# A nanobody against a Fusarium fucose-specific lectin

A loop proline with aspartates on both sides marked the binding site on the target, a fucose-specific lectin from Fusarium. The binder was a nanobody, numbered here sequentially along its chain rather than by an antibody scheme. All structures and outcomes were computed, and none was tested experimentally.

Target sequence: MTCTTSTPKDIASVQIDGKTYVFFVNKQDRLCYVHKTNDASLGDFSPKQIQLRSTKSDVKKPVQVKPGSQQIAAVAWVPKDKDGNPEKDQCQKNKWQIRVYSIGDENGRGYLQEACFGDDTKGDWTQGFLGSPDQKKEGHRRYVDDGSSLAAIGSRYQNLQVFVSGRGQNGLPKIEVHSYKDDHPDTWVNESIQEPLFTA

Starting nanobody: DVQLVESGGGVVQPGGSLRLSCVASGYIFSTYTMGWYRQAPGKEREKVAHISIDGSTYYADSAKGRFTISRDESKNTVYLQMNSLRPEDTAAYYCRALRPGFDEEYWGQGTLVTVSS

A model of the two together, with the target as the first chain:
């Protein structure tokens, strides 16, 4: 069996390619999921750990989450061309993408990390740009406050955004917005929504 | 495994034109953002142009109006049409494939462009 039983403290879900995915963090602080077909048939009851394939080796590694930080966001989309039409694979099926975001651990500091899955990943989860272990690349580490919440949206690569709650240098609430933009393909753009938007 | 092979570089007079080609193998062409970068002697590598997976094109200020990036999916090839070339365009030109949202990129070996009278 791949994951231990426990009550998850947070969950995220997506539907894509005729399947429903539910993501959670287990008590060993590893990112896990279950999935099923949308037609009420179950594809797999047992939780699975997400195992990331490295581009440098065939070894897959679990996604390790910062202890005590079980926040998750997930998004799925069908990539679209310039005219807004769904992109198709060689079998004329829609292409599709899933992203799952969680909090990694760097010596007690939380950082945003990204797992990727799609029609083009050949059945494997792969390491995304955010949270990549390549220490020589800038912009891969996006630190997050303890207790932050996550959300994600995406409908095209240029509209892929991850939202993280936190506090600004002035001590006021903010939402950090990490956006992948087609005109800056080398990194993700960071912006902030500041102001006390969460009180009424 | 993606491999990129550039061609089309050479020596040309100012005001001339060249067309660079980058043939990609080992991947599904529509999954990658493709781009051209250049590095002049003693300078850092800089982006010239890129074409995203939806076909949108983007250019550095130095390339706008003179260079055109395009792709031909049937040949797994991306092109850079360079017109009105200037001595400042002298550089090694590199093709890049980047999978959007992944920590995955590939570079070609480069092709030399020299613009001189």
């Amino acid at each position: 069996m791949t994951c231990t039983t426990s009550t998850p403290k947070d969950i995220a879900s997506v539907q894509i390619d005729g399947k429903t995915y539910v993501f959670f963090v287990n008590k060993q602080d590893r990112l896990c999921y279950v999935h099923k077909t949308n037609d009420a048939s179950l594809g797999d009851f047992s939780p699975k750990q997400i195992q990331l394939r490295s581009t440098k080796s065939d070894v897959k590694k679990p996604v390790q989450v910062k202890p005590g930080s079980q926040q998750i966001a997930a998004v799925a989309w069908v990539p679209k061309d310039k005219d807004g039409n769904p992109e198709k694979d060689q079998c004329q099926k829609n292409k599709w993408q899933i992203r799952v975001y969680s909090i990694g651990d760097e010596n007690g500091r939380g950082y945003l990390q990204e797992a990727c899955f799609g029609d083009d990943t050949k059945g494997d989860w792969t390491q995304g740009f955010l949270g990549s272990p390549d220490q020589k690349k800038e912009g891969h580490r996006r630190y997050v406050d303890d207790g932050s919440s996550l959300a994600a949206i995406g409908s095209r690569y240029q509209n892929l955004q991850v939202f993280v709650s936190g506090r600004g240098q002035n001590g006021l609430p903010k939402i950090e917005v990490h956006s992948y933009k087609d005109d800056h393909p080398d990194t993700w753009v960071n912006e902030s929504i500041q102001e006390p938007l969460f009180t009424a | 495994d993606v491999q990129l092979v550039e061609s089309g570089g050479g020596v040309v007079q100012p005001g001339g034109s060249l067309r660079l080609s980058c043939v990609a193998s080992g991947y599904i062409f529509s999954t990658y953002t493709m781009g051209w970068y250049r590095q002049a002697p003693g300078k850092e590598r800089e982006k010239v142009a890129h074409i995203s997976i939806d076909g949108s094109t983007y250019y550095a200020d130095s390339a706008k109006g003179r260079f055109t990036i395009s792709r031909d999916e049937s040949k797994n090839t991306v092109y850079l049409q360079m017109n009105s070339l200037r001595p400042e365009d002298t550089a090694a030109y590199y093709c890049r494939a980047l999978r959007p949202g992944f920590d995955e990129e590939y570079w070609g070996q480069g092709t030399l462009v020299t613009v001189s009278s």

That proline was the target's P185, flanked by D182, D183 and D186, with the rings of Y157, Y180 and W188 nearby. Each mutant was compared with the parent sequence, meaning the best design up to that point.

## D54E

The binder's D54, in CDR2, lay against the target's D81 and K82, hydrogen-bonded to the K82 backbone and formed a salt bridge with R156, close to the like-charged D182. Glutamate left predicted binding about the same, and the parent stayed. E54 kept the bridge but left D81 and K82, while the binder's T33 and P100 reached the target's Q158. Gains and losses probably cancelled.

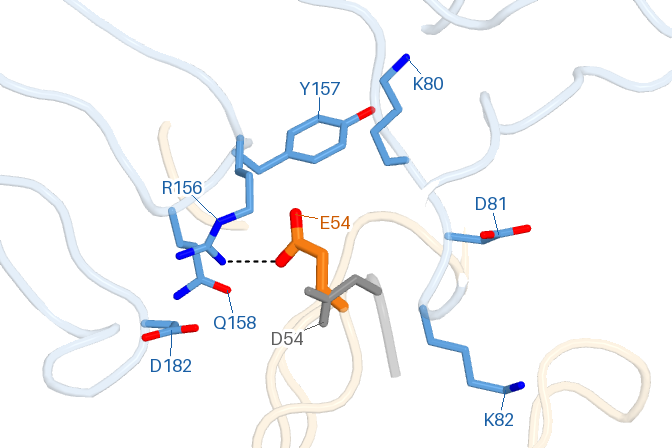
D54E near the target's D81, K82 and R156, with the old side chain gray, the new one orange and target residues blue. Only one of the repeated predictions is pictured each time, with dashes for its possible hydrogen bonds; only those that persist from model to model count as bonds in the text.

## L98Y

L98, in the binder's CDR3, rested on the target's P185. Tyrosine was expected to hurt greatly and was dropped. The mutant could not be placed reliably, perhaps because the large ring did not fit beside the proline.

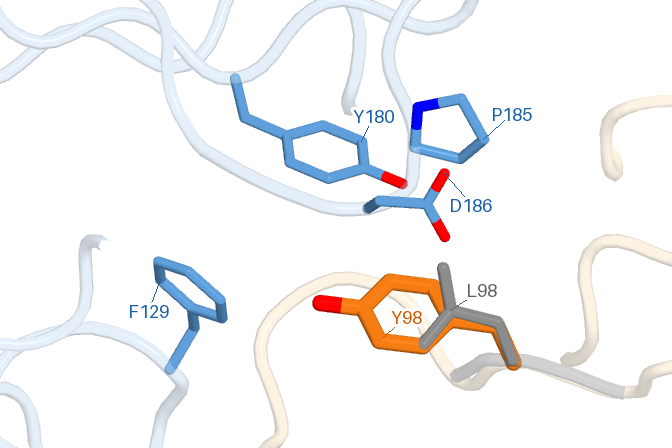
L98Y overlaid on the parent's pose, with the target's Y180, P185 and D186.

## F102T

The binder's CDR3 residue F102 leaned on the target's R99, C116, T121 and T126. With threonine, predicted binding was stronger, and this mutant became the parent sequence. T102 only grazed the target's R99, C116 and Q127 to F129. Elsewhere, the binder's S30 backbone bonded to the target's K95 and framework Y37 settled against the target's D186, although the binder's D103 lost its salt bridge to K137. The smaller side chain may have let the nanobody seat better.

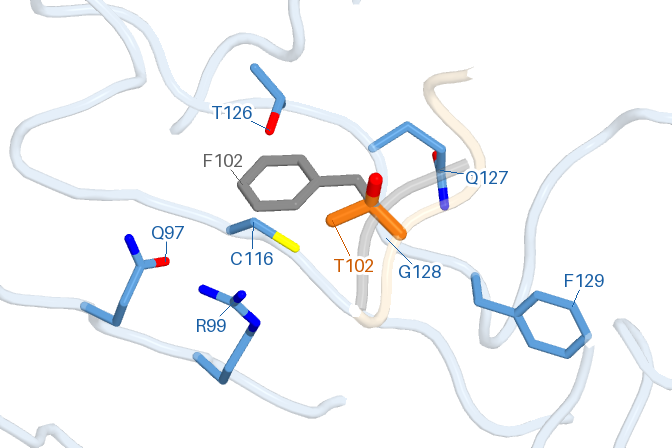
F102T among the target's R99, C116, T126 and F129.

## I53M+S56Y

In CDR2, the binder's I53 touched the target's Y157, while S56 had no lasting partner. The calculation strongly disfavored the pair, which was discarded. No dependable binding mode emerged. Losing isoleucine's branched shape or adding tyrosine's bulk could each have been responsible.

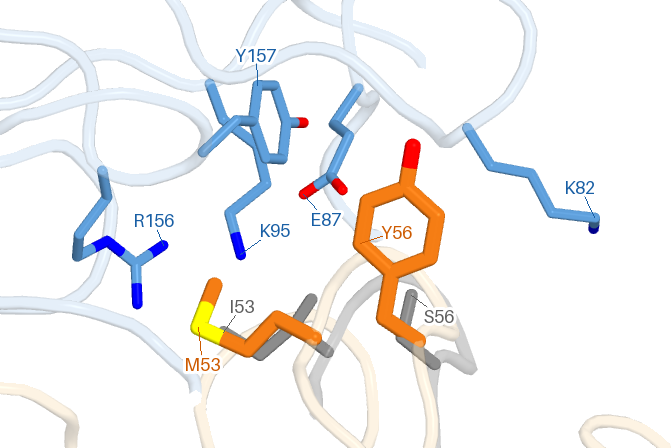
I53M+S56Y near the target's K82, E87 and Y157.

## Y58M

The binder's Y58, also in CDR2, covered the target's D182 and D183. Methionine made the nanobody less likely to bind, by the model, so tyrosine stayed. M58 reached only D183, suggesting that a broad ring spanned this surface better than a thin, flexible chain.

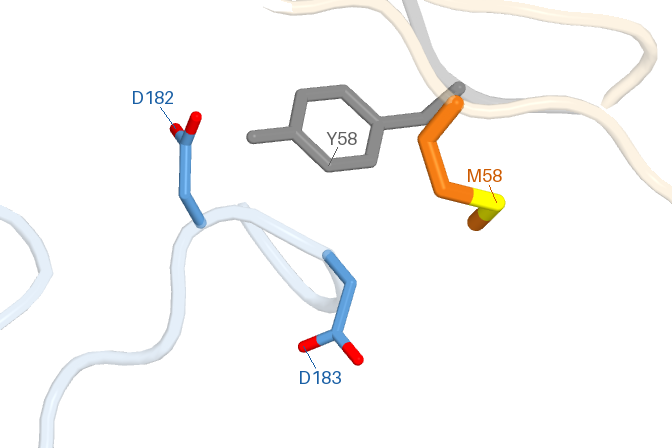
Y58M beside the target's D182 and D183.

## D54S+R99P

The binder's D54 paired with the target's R156, and its CDR3 residue R99 formed a salt bridge and a hydrogen bond with the target's D120. Predicted binding was far weaker after these swaps, and neither was kept. The mutant's position was uncertain. Both charge pairs had been removed and proline would constrain the loop, so no single cause could be assigned.

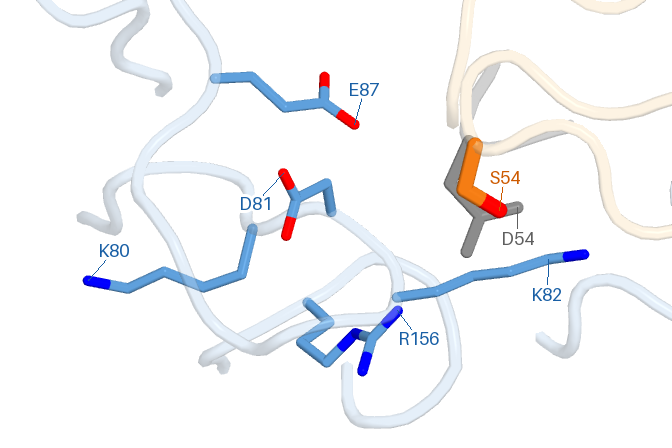
D54S overlaid on the parent's pose, with the target's D81, K82 and R156.

## G101L

The binder's G101, in CDR3, hydrogen-bonded through its backbone to the target's Y180. Leucine was heavily disfavored by the calculation and was set aside. With no trustworthy complex to inspect, crowding against the target's aromatic rings was only a plausible explanation.

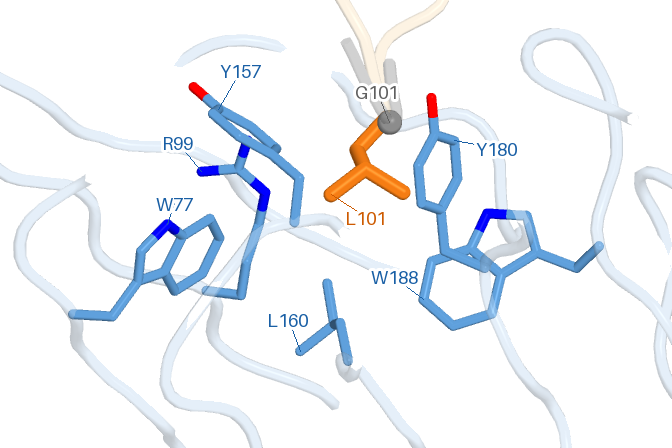
G101L among the target's Y157, L160, Y180 and W188.

## R96K+R99K

In the binder's CDR3, R96 formed a salt bridge with the target's D186. The binder's R99 did the same with D120, but sat near the target's positive R53. The lysine pair was expected to help and became the parent sequence.

Both bridges survived. K99 touched the target's Y157 and moved away from R53, though each lysine now had a positive target neighbor, K137 for K96 and R99 for K99. In CDR1, the binder's T31 gained a hydrogen bond to the target's K95 as S30 lost one. Slimmer charged groups may have fitted better, but neither swap was tested alone.

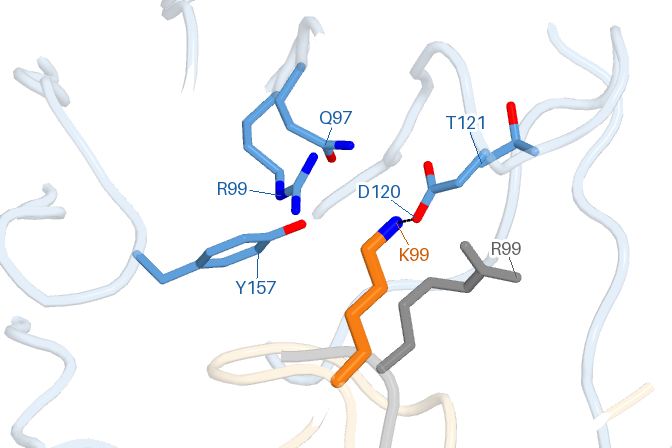
The binder's R99K near the target's R99, D120 and Y157.

## G101S

In this parent, the backbone of the binder's G101 bonded to the target's W188. Serine made binding more likely, by the model, and was carried forward. S101 kept that bond, nestled against the target's Y180 and W188, and added a hydrogen bond to the target's R99, while the binder's K99 slipped off Y157. The space apparently admitted a small polar side chain, though not one as large as leucine.

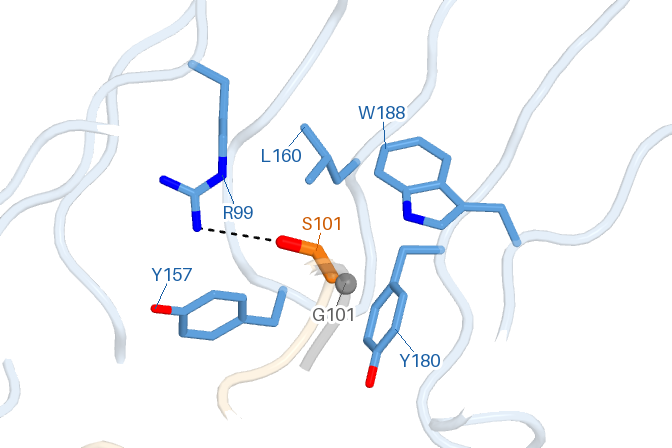
G101S with the target's R99, Y180 and W188.

## L98Y on the S101 parent

The binder's L98 still lay on the target's P185. Tyrosine again gave much weaker predicted binding and was not adopted. The complex was poorly defined, suggesting that the other CDR3 swaps had made no room for a ring.

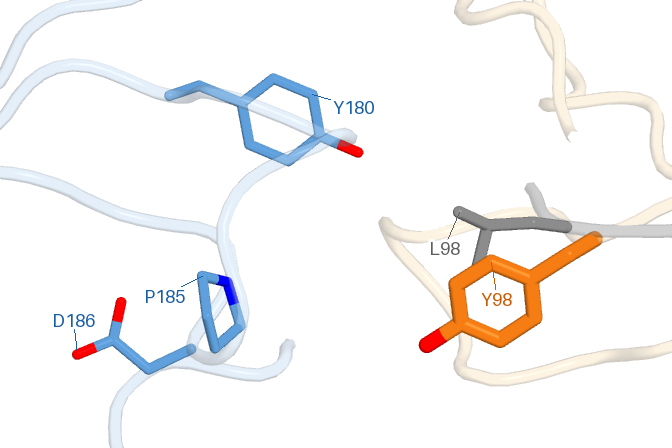
L98Y beside the target's Y180, P185 and D186.

## L98K

The binder's L98 offered a nonpolar surface to the target's P185, next to the acidic D186. The calculation disfavored lysine, and leucine remained. K98 touched both target residues but formed no salt bridge, so it may have shed water from its charge for little return.

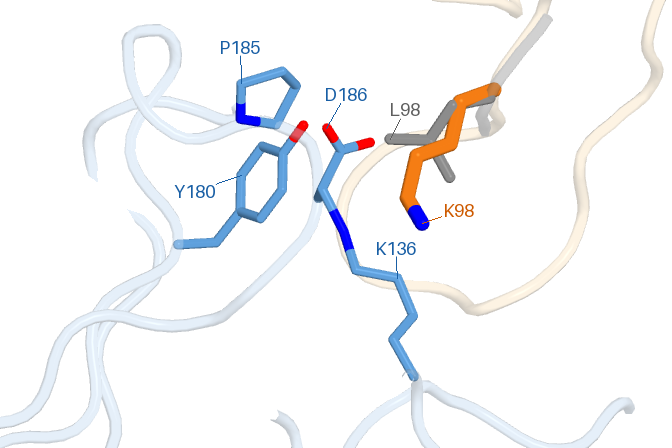
L98K with the target's K136, P185 and D186.

## D54E+L98Y

The binder's D54 bridged to the target's R156, and L98 contacted P185. Together these swaps were expected to hurt badly, and the parent stood. No convincing arrangement was found. Tyrosine was the likelier cause, since it had done the same alone, whereas D54E had been neutral in the starting design.

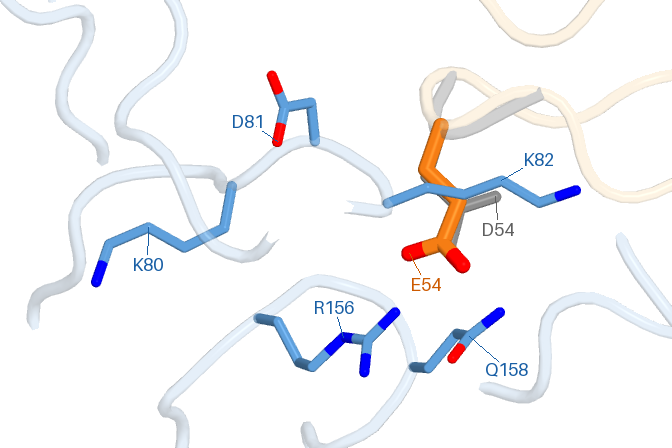
D54E overlaid on the parent's pose, with the target's K82, R156 and Q158.

## P100D

The binder's CDR3 proline P100 sat against the target's Y157 and Y180. By the model, the aspartate mutant was far less likely to bind, so proline stayed. The mutant lacked a credible placement. Aspartate probably loosened the loop and put a charge where the rings preferred a nonpolar partner.

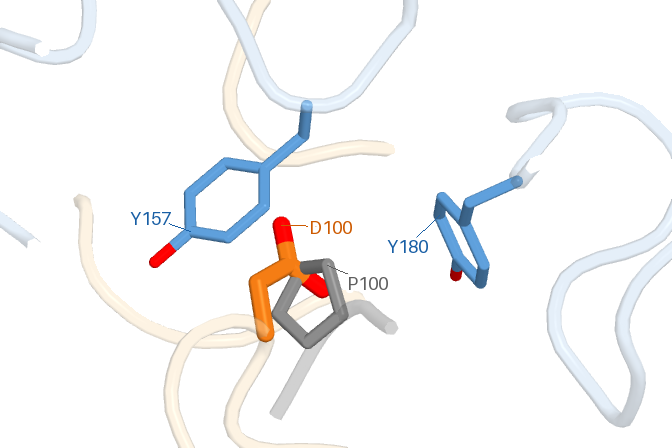
P100D overlaid on the parent's pose, with the target's Y157 and Y180.

## S52T+L98Y

The binder's S52, in CDR2, only brushed the target's D182, while L98 met P185. Predicted binding was much weaker, and both swaps were dropped. The model could not settle on an orientation. Tyrosine alone could account for this, so little was learned about threonine.

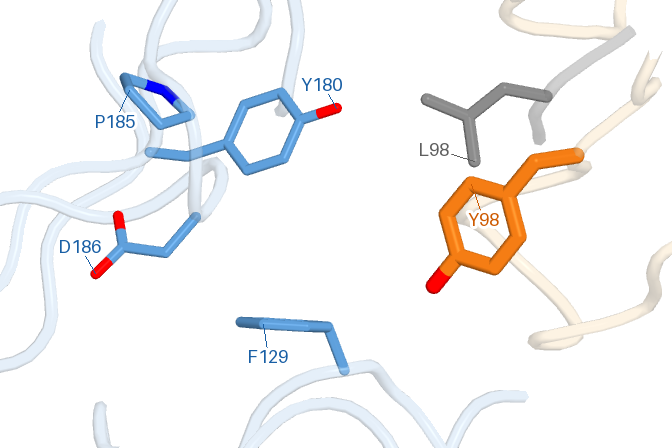
L98Y with the target's F129, Y180, P185 and D186.

## K96Y

The binder's K96 held a salt bridge with the target's D186. Tyrosine was strongly disfavored by the calculation and was not retained. The resulting complex was too uncertain to read. Arginine and lysine could both pair with the aspartate, so the lost charge was a likely cause, possibly compounded by the ring's bulk.

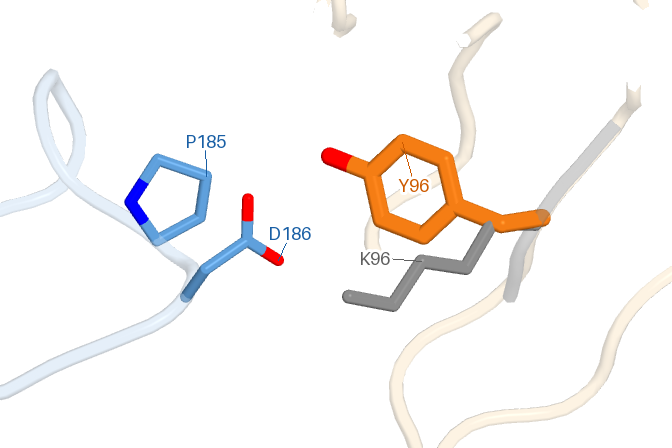
K96Y overlaid on the parent's pose, with the target's P185 and D186.

## L98N

The binder's L98 covered the target's P185 with a branched hydrocarbon side chain. Asparagine, similar in shape but polar, was expected to hurt and was left out. N98 merely skimmed the target's Y180 and P185, and the binder's T31 lost its hold on K95 and D120, despite new contacts from S30 and D103. With the tyrosine and lysine results, this suggested that the position needed both moderate size and nonpolar character.

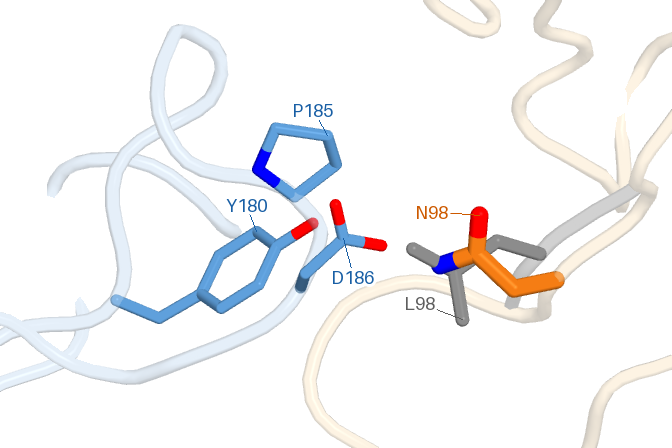
L98N beside the target's Y180, P185 and D186.

## What the target wanted

The best design carried R96K+R99K+G101S+F102T, all in CDR3. Its predicted binding was far stronger than that of the starting nanobody, although confidence in the modelled interface was only moderate.

Final nanobody: DVQLVESGGGVVQPGGSLRLSCVASGYIFSTYTMGWYRQAPGKEREKVAHISIDGSTYYADSAKGRFTISRDESKNTVYLQMNSLRPEDTAAYYCKALKPSTDEEYWGQGTLVTVSS

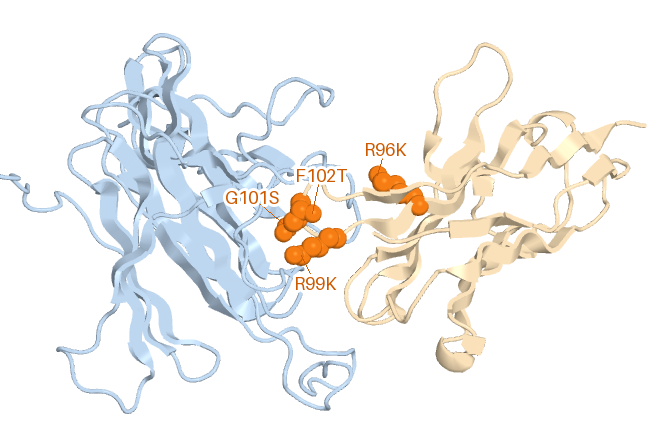
The final complex, with the target pale blue, the binder pale orange and the side chains that differ from the start as orange spheres.

The predictions favored a CDR3 with positive charges at 96 and 99, facing the target's D186 and D120, and preferred a lysine pair to an arginine pair. They favored leucine at 98 on the target's P185 and proline at 100 against Y157 and Y180. Small polar residues suited the next positions: serine at 101, bonding to the target's R99 and W188, and threonine at 102.

In CDR2, the predictions favored tyrosine at 58 over the target's D182 and D183, and accepted either acid at 54 opposite R156. The binder's T31, Y37, K47, H50 and D103 added hydrogen bonds in the final model, but were never varied.

The calculation argued against tyrosine at 96 or 98, polar or charged replacements at 98, aspartate at 100, leucine at 101 and methionine at 58. It also disfavored I53M+S56Y and D54S+R99P, though only as pairs.